The binding site on the Bacillota protein annotated as Bacteriocin-protection, YdeI or OmpD-Associated posed a problem of mixed chemistry. Its helices and an adjoining loop placed leucine, phenylalanine and methionine beside amide and charged groups, so a nanobody had to cover nonpolar surface without leaving polar atoms buried and unpaired.

Target sequence: MLDAEDKRGLPLGFGMALAQNTEALNHFGSLTKEQQQRVIDRTKTIRSKSEMKQYIAQLAQNPSAFY

Starting nanobody: QVQLQESGGGLVQAGGSLRLSCAASGRTSDIFVMGWFRQAPGKEREFVATVNLIDGTIVYADFVKGRFTLSRDNAKNMVYLQMNSLKPEDTAVYYCGALSFYRSGGLLVLNIYWGQGTQVTVSS

Folding the sequences together gives this model.
């Protein structure tokens, strides 16, 4: 299950993956609300755990690409 | 709107054990991940152990190697970290972290909360 949501539709898989990559977590926490929403929205097209891990790594390595 | 308070840190000899506690208070109903992170002097904060509060899934960092166990008390919004076989390299400030969602201005926002930290010092 790539990105299971809870009963309220929250992106739990993204949250768990983010928590496991502290560089990405710190960067994500520095984003504006609008930027965070765009990052979250892009996770809706991710189909595998491998894809999610890669996306999180990109967030950590290239934070300016997410403006 | 969420406060996290850690406790249980201290000084211990190598090979020893400590049990950390984290209490969440405030608007805790939207918290879906809690966990432990640590930061040694001069280093970046690193993930130690996390739990998905919805399905109970726990993930540990590779360096834990079975030495630490995360547990929780859902009724009290508490998570714990039992740390065994401690090594000098485990010396760090240990932080409780929490992730929640809420809406702000029509946007779905992921909030990250940190506690103040509790010092763990492992002497050789």
């Amino acid at each position: 299950m790539l990105d299971a949501e809870d009963k309220r539709g929250l992106p739990l898989g993204f949250g768990m993956a983010l928590a496991q990559n502290t560089e990405a977590l710190n960067h994500f926490g520095s984003l504006t609300k609008e930027q965070q929403q765009r990052v979250i929205d892009r996770t809706k097209t991710i189909r595998s755990k491998s894809e999610m891990k890669q996306y999180i790594a990109q967030l950590a390595q290239n934070p300016s690409a997410f403006y | 709107q969420v406060q996290l308070q850690e406790s249980g840190g201290g000084l211990v000899q190598a090979g020893g054990s400590l049990r950390l506690s984290c209490a969440a208070s405030g608007r805790t109903s939207d918290i879906f991940v809690m966990g432990w992170f640590r930061q040694a002097p001069g280093k970046e904060r690193e993930f130690v152990a996390t739990v998905n509060l919805i399905d109970g899934t726990i993930v540990y960092a590779d360096f834990v190697k079975g030495r630490f166990t995360l547990s929780r008390d859902n009724a009290k919004n508490m998570v714990y970290l039992q740390m065994n076989s401690l090594k000098p390299e485990d010396t760090a400030v240990y932080y409780c972290g929490a992730l929640s969602f809420y809406r702000s201005g029509g946007l779905l926002v992921l909030n990250i909360y940190w506690g103040q930290g509790t010092q763990v010092t492992v002497s050789s």

All structures and outcomes were computed, not measured, with each effect inferred by comparing predicted interfaces. Residues were numbered sequentially along each chain, not by an antibody scheme. Each trial applied one or more swaps to the baseline, the best design up to that point.

Trial 1 tested p.Thr57Leu/p.Val59His/p.Ile112Arg, and predicted binding dropped sharply. In the baseline, CDR2 residues Thr57 and Val59 had grazed target Met16 and rested on target Gln20, respectively, while Ile112 in CDR3 lay against target Leu25. The variant could not be placed reliably, so any cost of putting a charge beside that leucine remained conjecture.

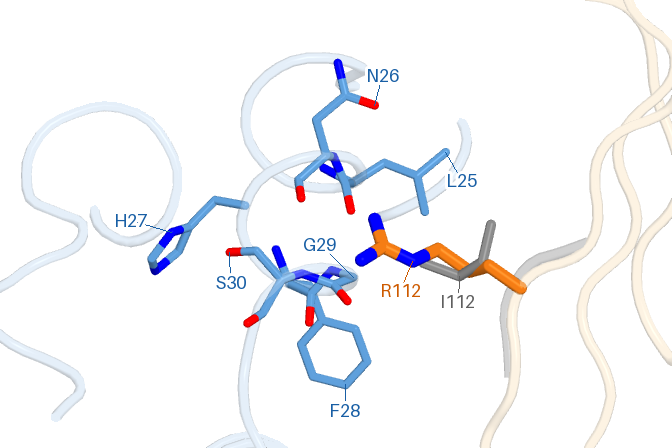
The p.Ile112Arg swap is overlaid on the baseline pose near target Leu25 and Phe28, with the old side chain gray, the new one orange and target residues blue. The close-ups each come from a single predicted structure, whose polar contacts are dashed; the text counts only contacts that most of the models share.

Against the baseline, p.Leu107Arg/p.Ile112Asn in trial 2 was predicted to give a poorer binder. Leu107 in CDR3 had covered target Lys33, Glu34 and Gln37, whereas arginine only brushed Gln37. Binder Asn112 lost hold of target Leu25. The lost packing probably outweighed a new contact between binder Leu110 and target Phe14.

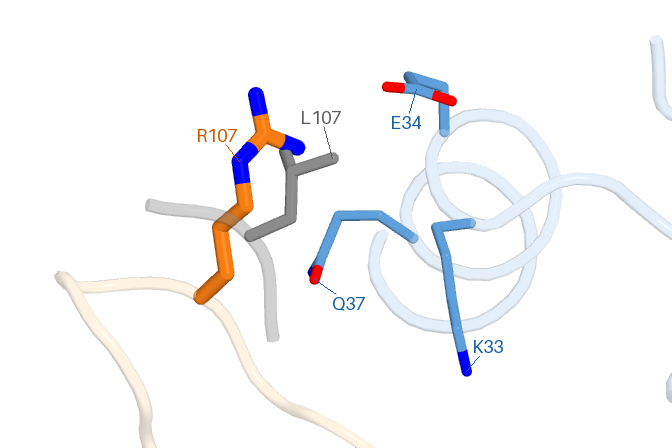
The p.Leu107Arg swap is shown with target Lys33, Glu34 and Gln37.

For p.Asn52Val/p.Phe101Ile in trial 3, the computed verdict was strongly unfavorable. Asn52 in CDR2 had met target Met16, and the Phe101 ring in CDR3 had lain against target Leu10 and Pro11. No dependable arrangement emerged to show which swap was responsible.

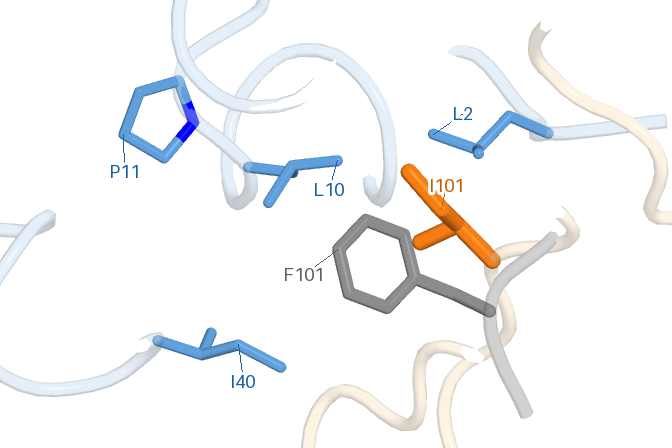
The p.Phe101Ile swap is shown with target Leu10, Pro11 and Ile40.

Trial 4 tested p.Asn52His/p.Phe101Tyr/p.Leu110Pro, and modelled binding fell. Binder His52 and Pro110 kept their predecessors' contacts with target Met16 and Phe28, respectively. However, the nanobody shifted, its Tyr101 found no stable partner, and its Phe32 left target Leu12. Proline restricts the backbone and may have reshaped CDR3, although its effect was not isolated.

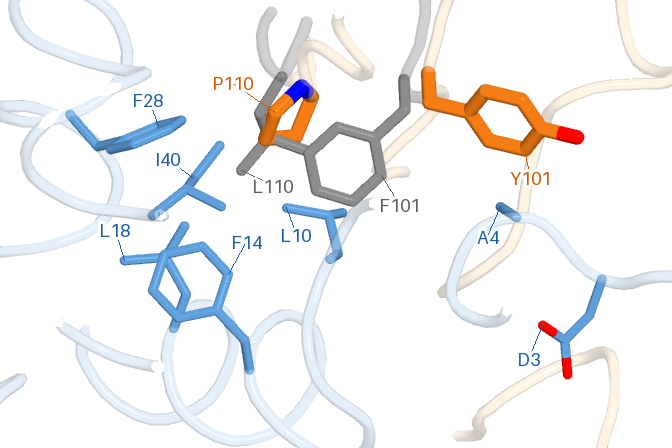
The p.Phe101Tyr/p.Leu110Pro swaps are shown with target Leu10, Phe14 and Phe28.

In trial 5, p.Leu99Lys/p.Phe101Ser/p.Ile112Arg was predicted to leave a much poorer binder. The original CDR3 side chains had covered target Gly15, Leu10, Pro11 and Leu25. The variant's placement was uncertain, but charged or small polar replacements plausibly suited this nonpolar surface badly.

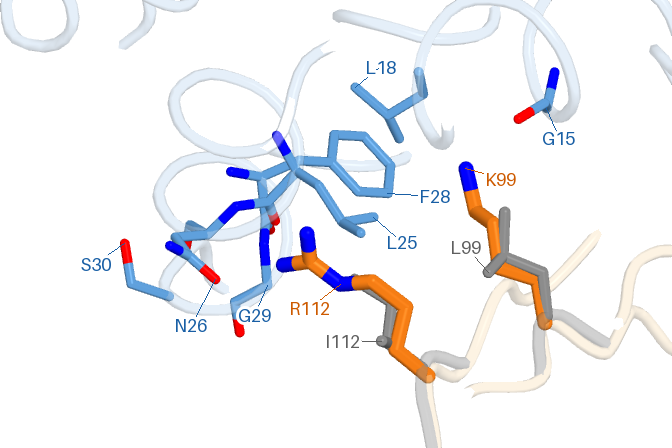
The p.Leu99Lys/p.Ile112Arg swaps are overlaid on the baseline pose near target Gly15, Leu18 and Leu25.

For p.Val109Thr in trial 6, the predicted effect on binding was neutral. This CDR3 position leaned on target Lys33 before and after, consistent with the similar shapes of valine and threonine. The starting design remained the baseline.

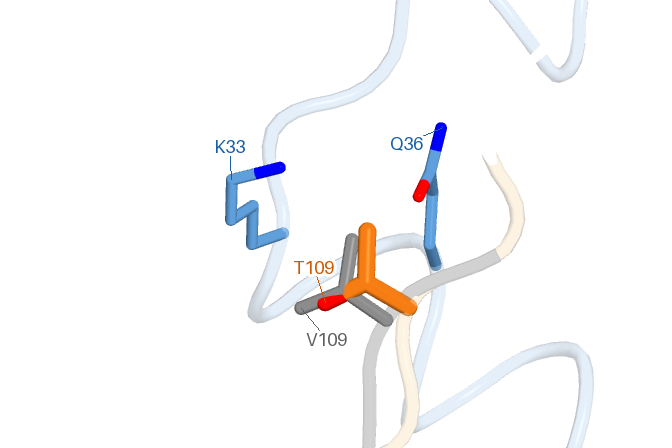
The p.Val109Thr swap is shown with target Lys33 and Gln36.

Trial 7 tested p.Leu108Ile, and predicted binding rose. This CDR3 residue kept its backbone hydrogen bond to target Gln37 and its contact with Leu10, but exchanged target Pro11 for Ile40. Branching closer to the backbone apparently fitted the side chain better against the helix. The swap was carried forward.

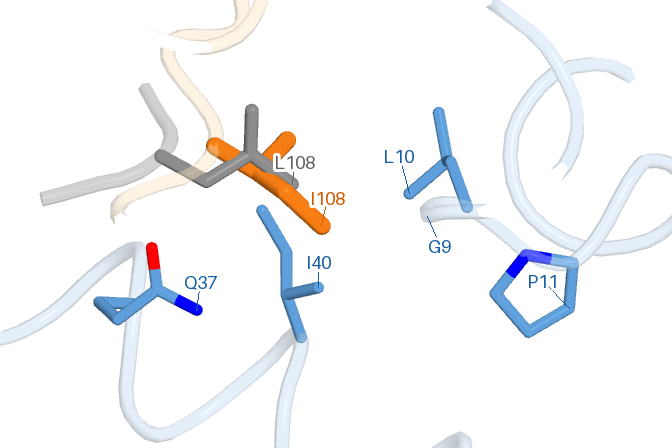
The p.Leu108Ile swap is shown with target Leu10, Pro11, Gln37 and Ile40.

Against the new baseline, p.Val33Tyr/p.Thr50Met/p.Arg103Glu in trial 8 was predicted to weaken binding. Tyr33 in CDR1 reached target Gly15 as well as Met16, and Met50 in CDR2 pressed on Met16 and Ala19, which threonine had only skimmed. Yet binder Phe32 and Asn52 lost Gly15 and Met16, respectively, suggesting that the added bulk displaced neighbors. In CDR3, Glu103 gave up arginine's faint contact with target Arg8 and Gly9.

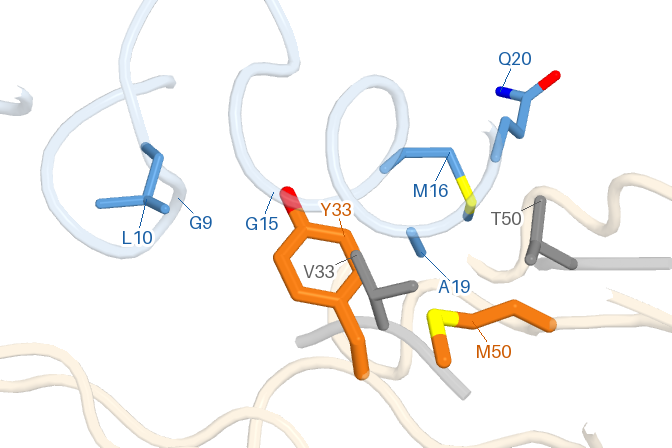
The p.Val33Tyr/p.Thr50Met swaps are shown with target Gly15, Met16 and Ala19.

For p.Thr50Gln/p.Val59Pro/p.Leu110Met in trial 9, the modelled verdict was strongly unfavorable. Binder Thr50 had sat lightly against target Met16, Ala19 and Gln20, with binder Val59 on Gln20 and Leu110 on target Phe28. Proline might have disturbed the CDR2 strand, but without a trustworthy pose the contacts offered no explanation.

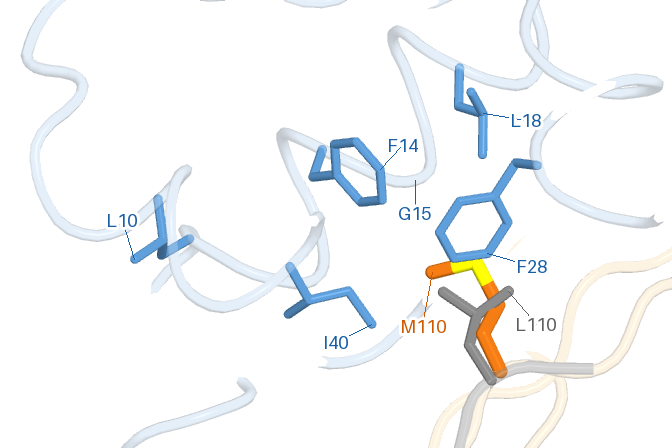
The p.Leu110Met swap is shown with target Phe14, Leu18 and Phe28.

Trial 10 tested p.Phe101Tyr/p.Ile112His, and computed binding improved. Binder Tyr101 kept the ring contact with target Leu10, added packing against Arg8, and hydrogen bonded to the backbone of Arg8 and Gly9. Its hydroxyl thus appeared to satisfy polar loop atoms that phenylalanine could not. Binder His112 stayed on target Leu25. In the framework, a backbone hydrogen bond to target Thr22 passed from Phe47 to Arg45, Phe37 left target Leu25, and Glu44 approached the like-charged target Glu23. Both swaps were kept, with their contributions unresolved. The contrast with trial 4 suggested that tyrosine's fit depended on the surrounding residues.

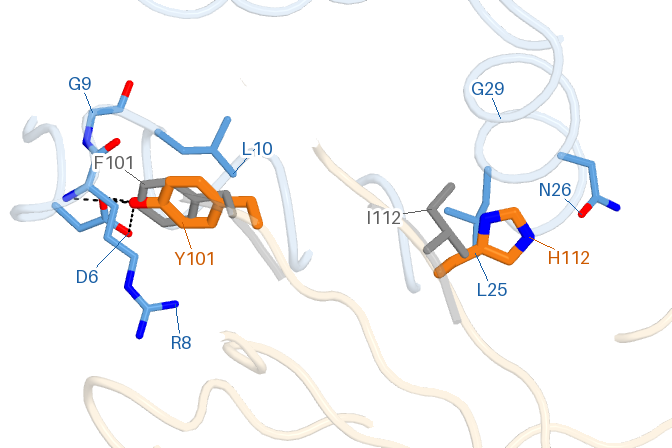
The p.Phe101Tyr/p.Ile112His swaps are shown with target Arg8, Gly9, Leu10 and Leu25.

In trial 11, p.Ser29Arg/p.Asp30Arg/p.Ile108Arg was predicted to give a better binder than the baseline. Binder Arg108 preserved the backbone bond to target Gln37 and the packing against Ile40. It added a side-chain hydrogen bond to Gln37 and a salt bridge with target Asp41, despite the nearby positive charge of target Lys44. Arginine can serve both roles because its charged tip sits on a hydrocarbon stem. In CDR1, Arg29 made no lasting contact and Arg30 grazed target Arg8, while binder Tyr101 and Arg103 gained hydrogen bonds to that residue. Position 108 offered the most direct explanation but was not isolated. All three swaps entered the baseline.

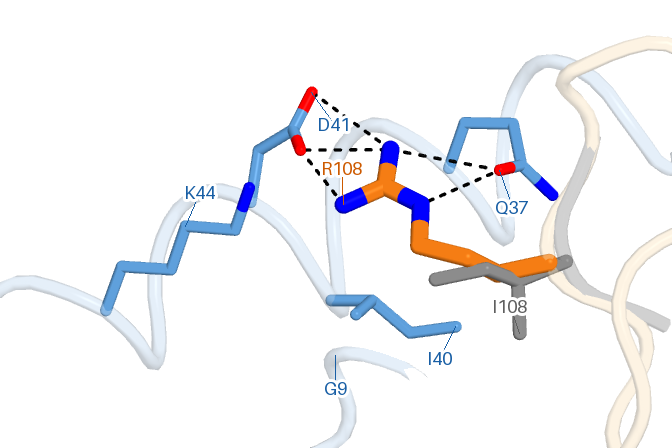
The p.Ile108Arg swap is shown with target Gln37, Ile40, Asp41 and Lys44.

For p.Tyr101Ile/p.Arg108Ser/p.His112Tyr in trial 12, the predicted verdict was strongly unfavorable. Binder Ile101 touched target Leu10 and Pro11 but lost the bonds to Arg8. Binder Ser108 kept the backbone bond to target Gln37 but no longer reached Ile40 or Asp41. Binder Tyr112 spanned target Leu25 and Gly29, and the nanobody moved. The lost polar pairings probably contributed to the decline.

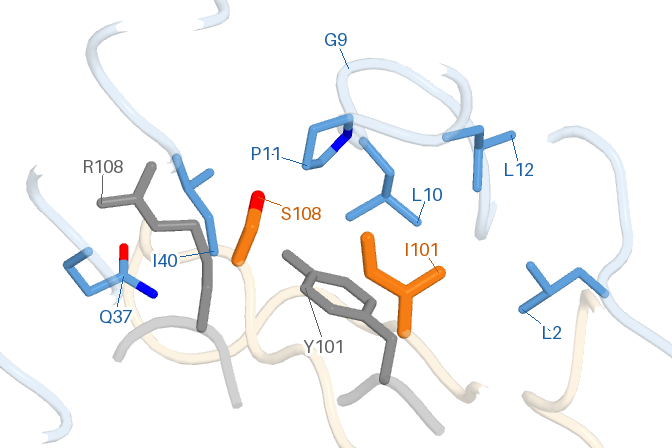
The p.Tyr101Ile/p.Arg108Ser swaps are shown with target Leu10, Pro11, Gln37 and Ile40.

Trial 13 tested p.Ile54Pro, and modelled binding held about steady. This CDR2 residue moved from target Leu12 to Lys7. A new hydrogen bond between binder Thr50 and target Gln20 may have offset reduced contact with target Arg8. The swap was not kept.

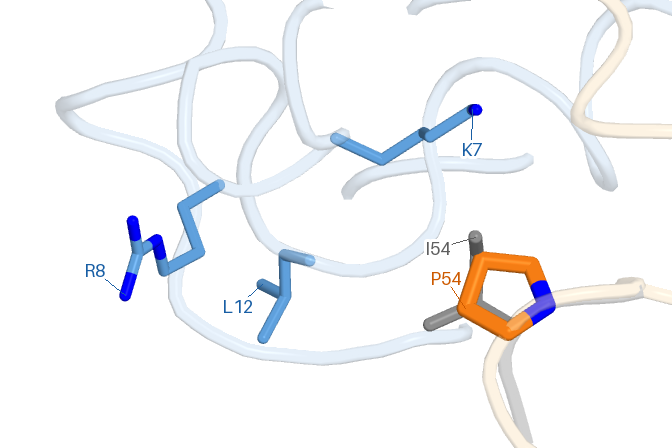
The p.Ile54Pro swap is shown with target Lys7, Arg8 and Leu12.

In trial 14, p.Ile54Met was predicted to leave binding essentially unchanged. The longer side chain retained target Leu12 and also reached Lys7, while binder Tyr101 lost part of its contact with target Arg8. The position appeared tolerant, and isoleucine stayed.

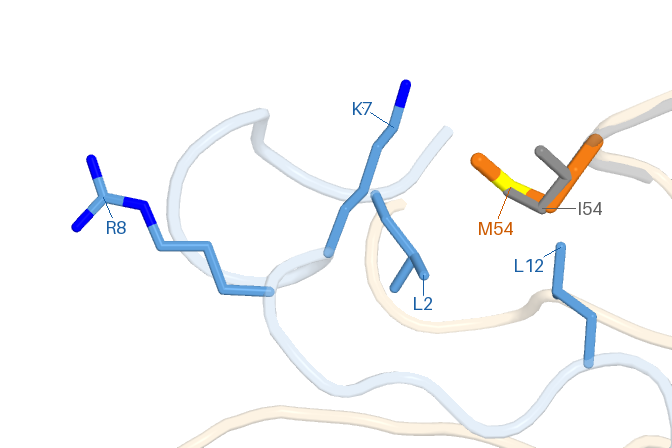
The p.Ile54Met swap is shown with target Lys7, Arg8 and Leu12.

For p.Tyr101Asp/p.Arg103Glu in trial 15, the computed verdict was strongly unfavorable. Binder Asp101 formed a salt bridge with target Arg8 but lost tyrosine's backbone pairing and its contact with target Leu10. Binder Glu103 disengaged from the loop, and binder Arg108 lost its bridge to target Asp41. Matching the loop's charge apparently could not compensate.

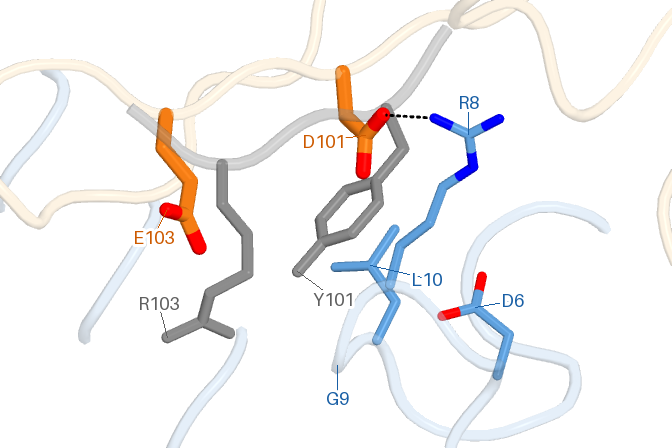
The p.Tyr101Asp/p.Arg103Glu swaps are shown with target Asp6, Arg8, Gly9 and Leu10.

Trial 16 tested p.Arg30Gln/p.Tyr101Asp, and predicted binding fell steeply. Binder Gln30 lost a marginal contact with target Arg8, and binder Asp101 merely skimmed target Leu10. The bonds from binder positions 101 and 103 to Arg8 disappeared, as did the bridge from binder Arg108 to target Asp41. Together with trial 15, this implicated the replacement of tyrosine, although that swap was never tested alone.

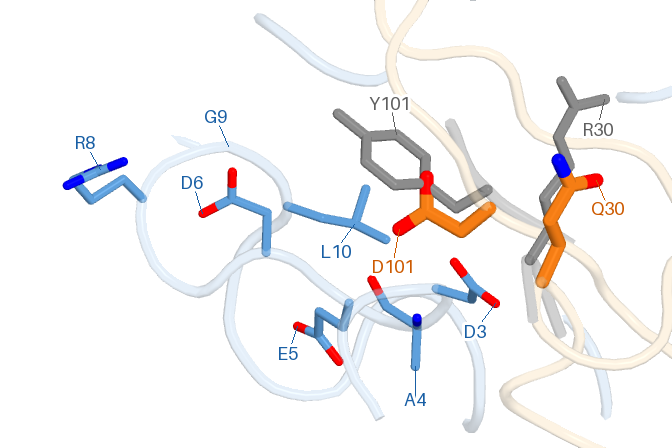
The p.Arg30Gln/p.Tyr101Asp swaps are shown with target Asp6, Arg8, Gly9 and Leu10.

The best design overall came from trial 11 and differed from the start by p.Ser29Arg/p.Asp30Arg/p.Phe101Tyr/p.Leu108Arg/p.Ile112His. It was predicted to bind far better than the starting nanobody, with moderate confidence in the modelled interface.

Final nanobody: QVQLQESGGGLVQAGGSLRLSCAASGRTRRIFVMGWFRQAPGKEREFVATVNLIDGTIVYADFVKGRFTLSRDNAKNMVYLQMNSLKPEDTAVYYCGALSYYRSGGLRVLNHYWGQGTQVTVSS

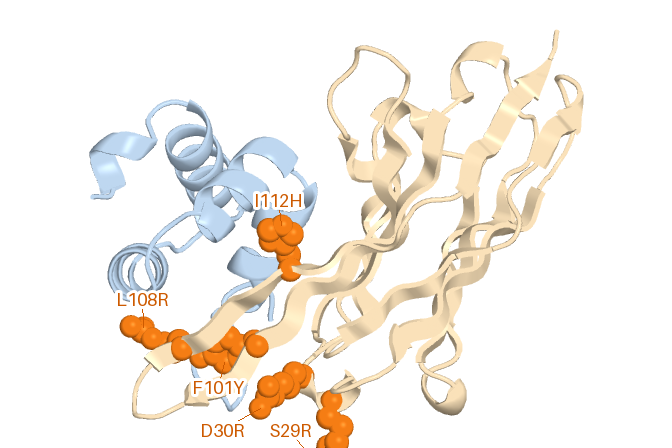
The final complex is shown with the target pale blue, the binder pale orange and side chains differing from the start as orange spheres.

The predictions favored a binder with a largely nonpolar center and specific polar pairings beside it. Binder Phe32, Val33, Phe37, Leu99, Leu110 and Trp114 covered the surface formed by target Leu10, Phe14, Gly15, Met16, Ala19, Leu25 and Phe28, and position 112 accepted isoleucine or histidine against Leu25. In CDR3, the favored combination had tyrosine at 101, joining ring packing to hydrogen bonds with the target loop, and the original Arg103 alongside it. Position 108 did best with a side chain that reached target Ile40, with arginine also engaging Gln37 and Asp41. Binder positions 54 and 109 tolerated the swaps tried without predicted gain. Although the evidence came from combined swaps, the predictions disfavored removing the ring at 101, placing acids at 101 or 103, adding bulk at 33 and 50, introducing proline at 59 or 110, and putting lysine, arginine or asparagine in place of the nonpolar residues at 99, 107 and 112.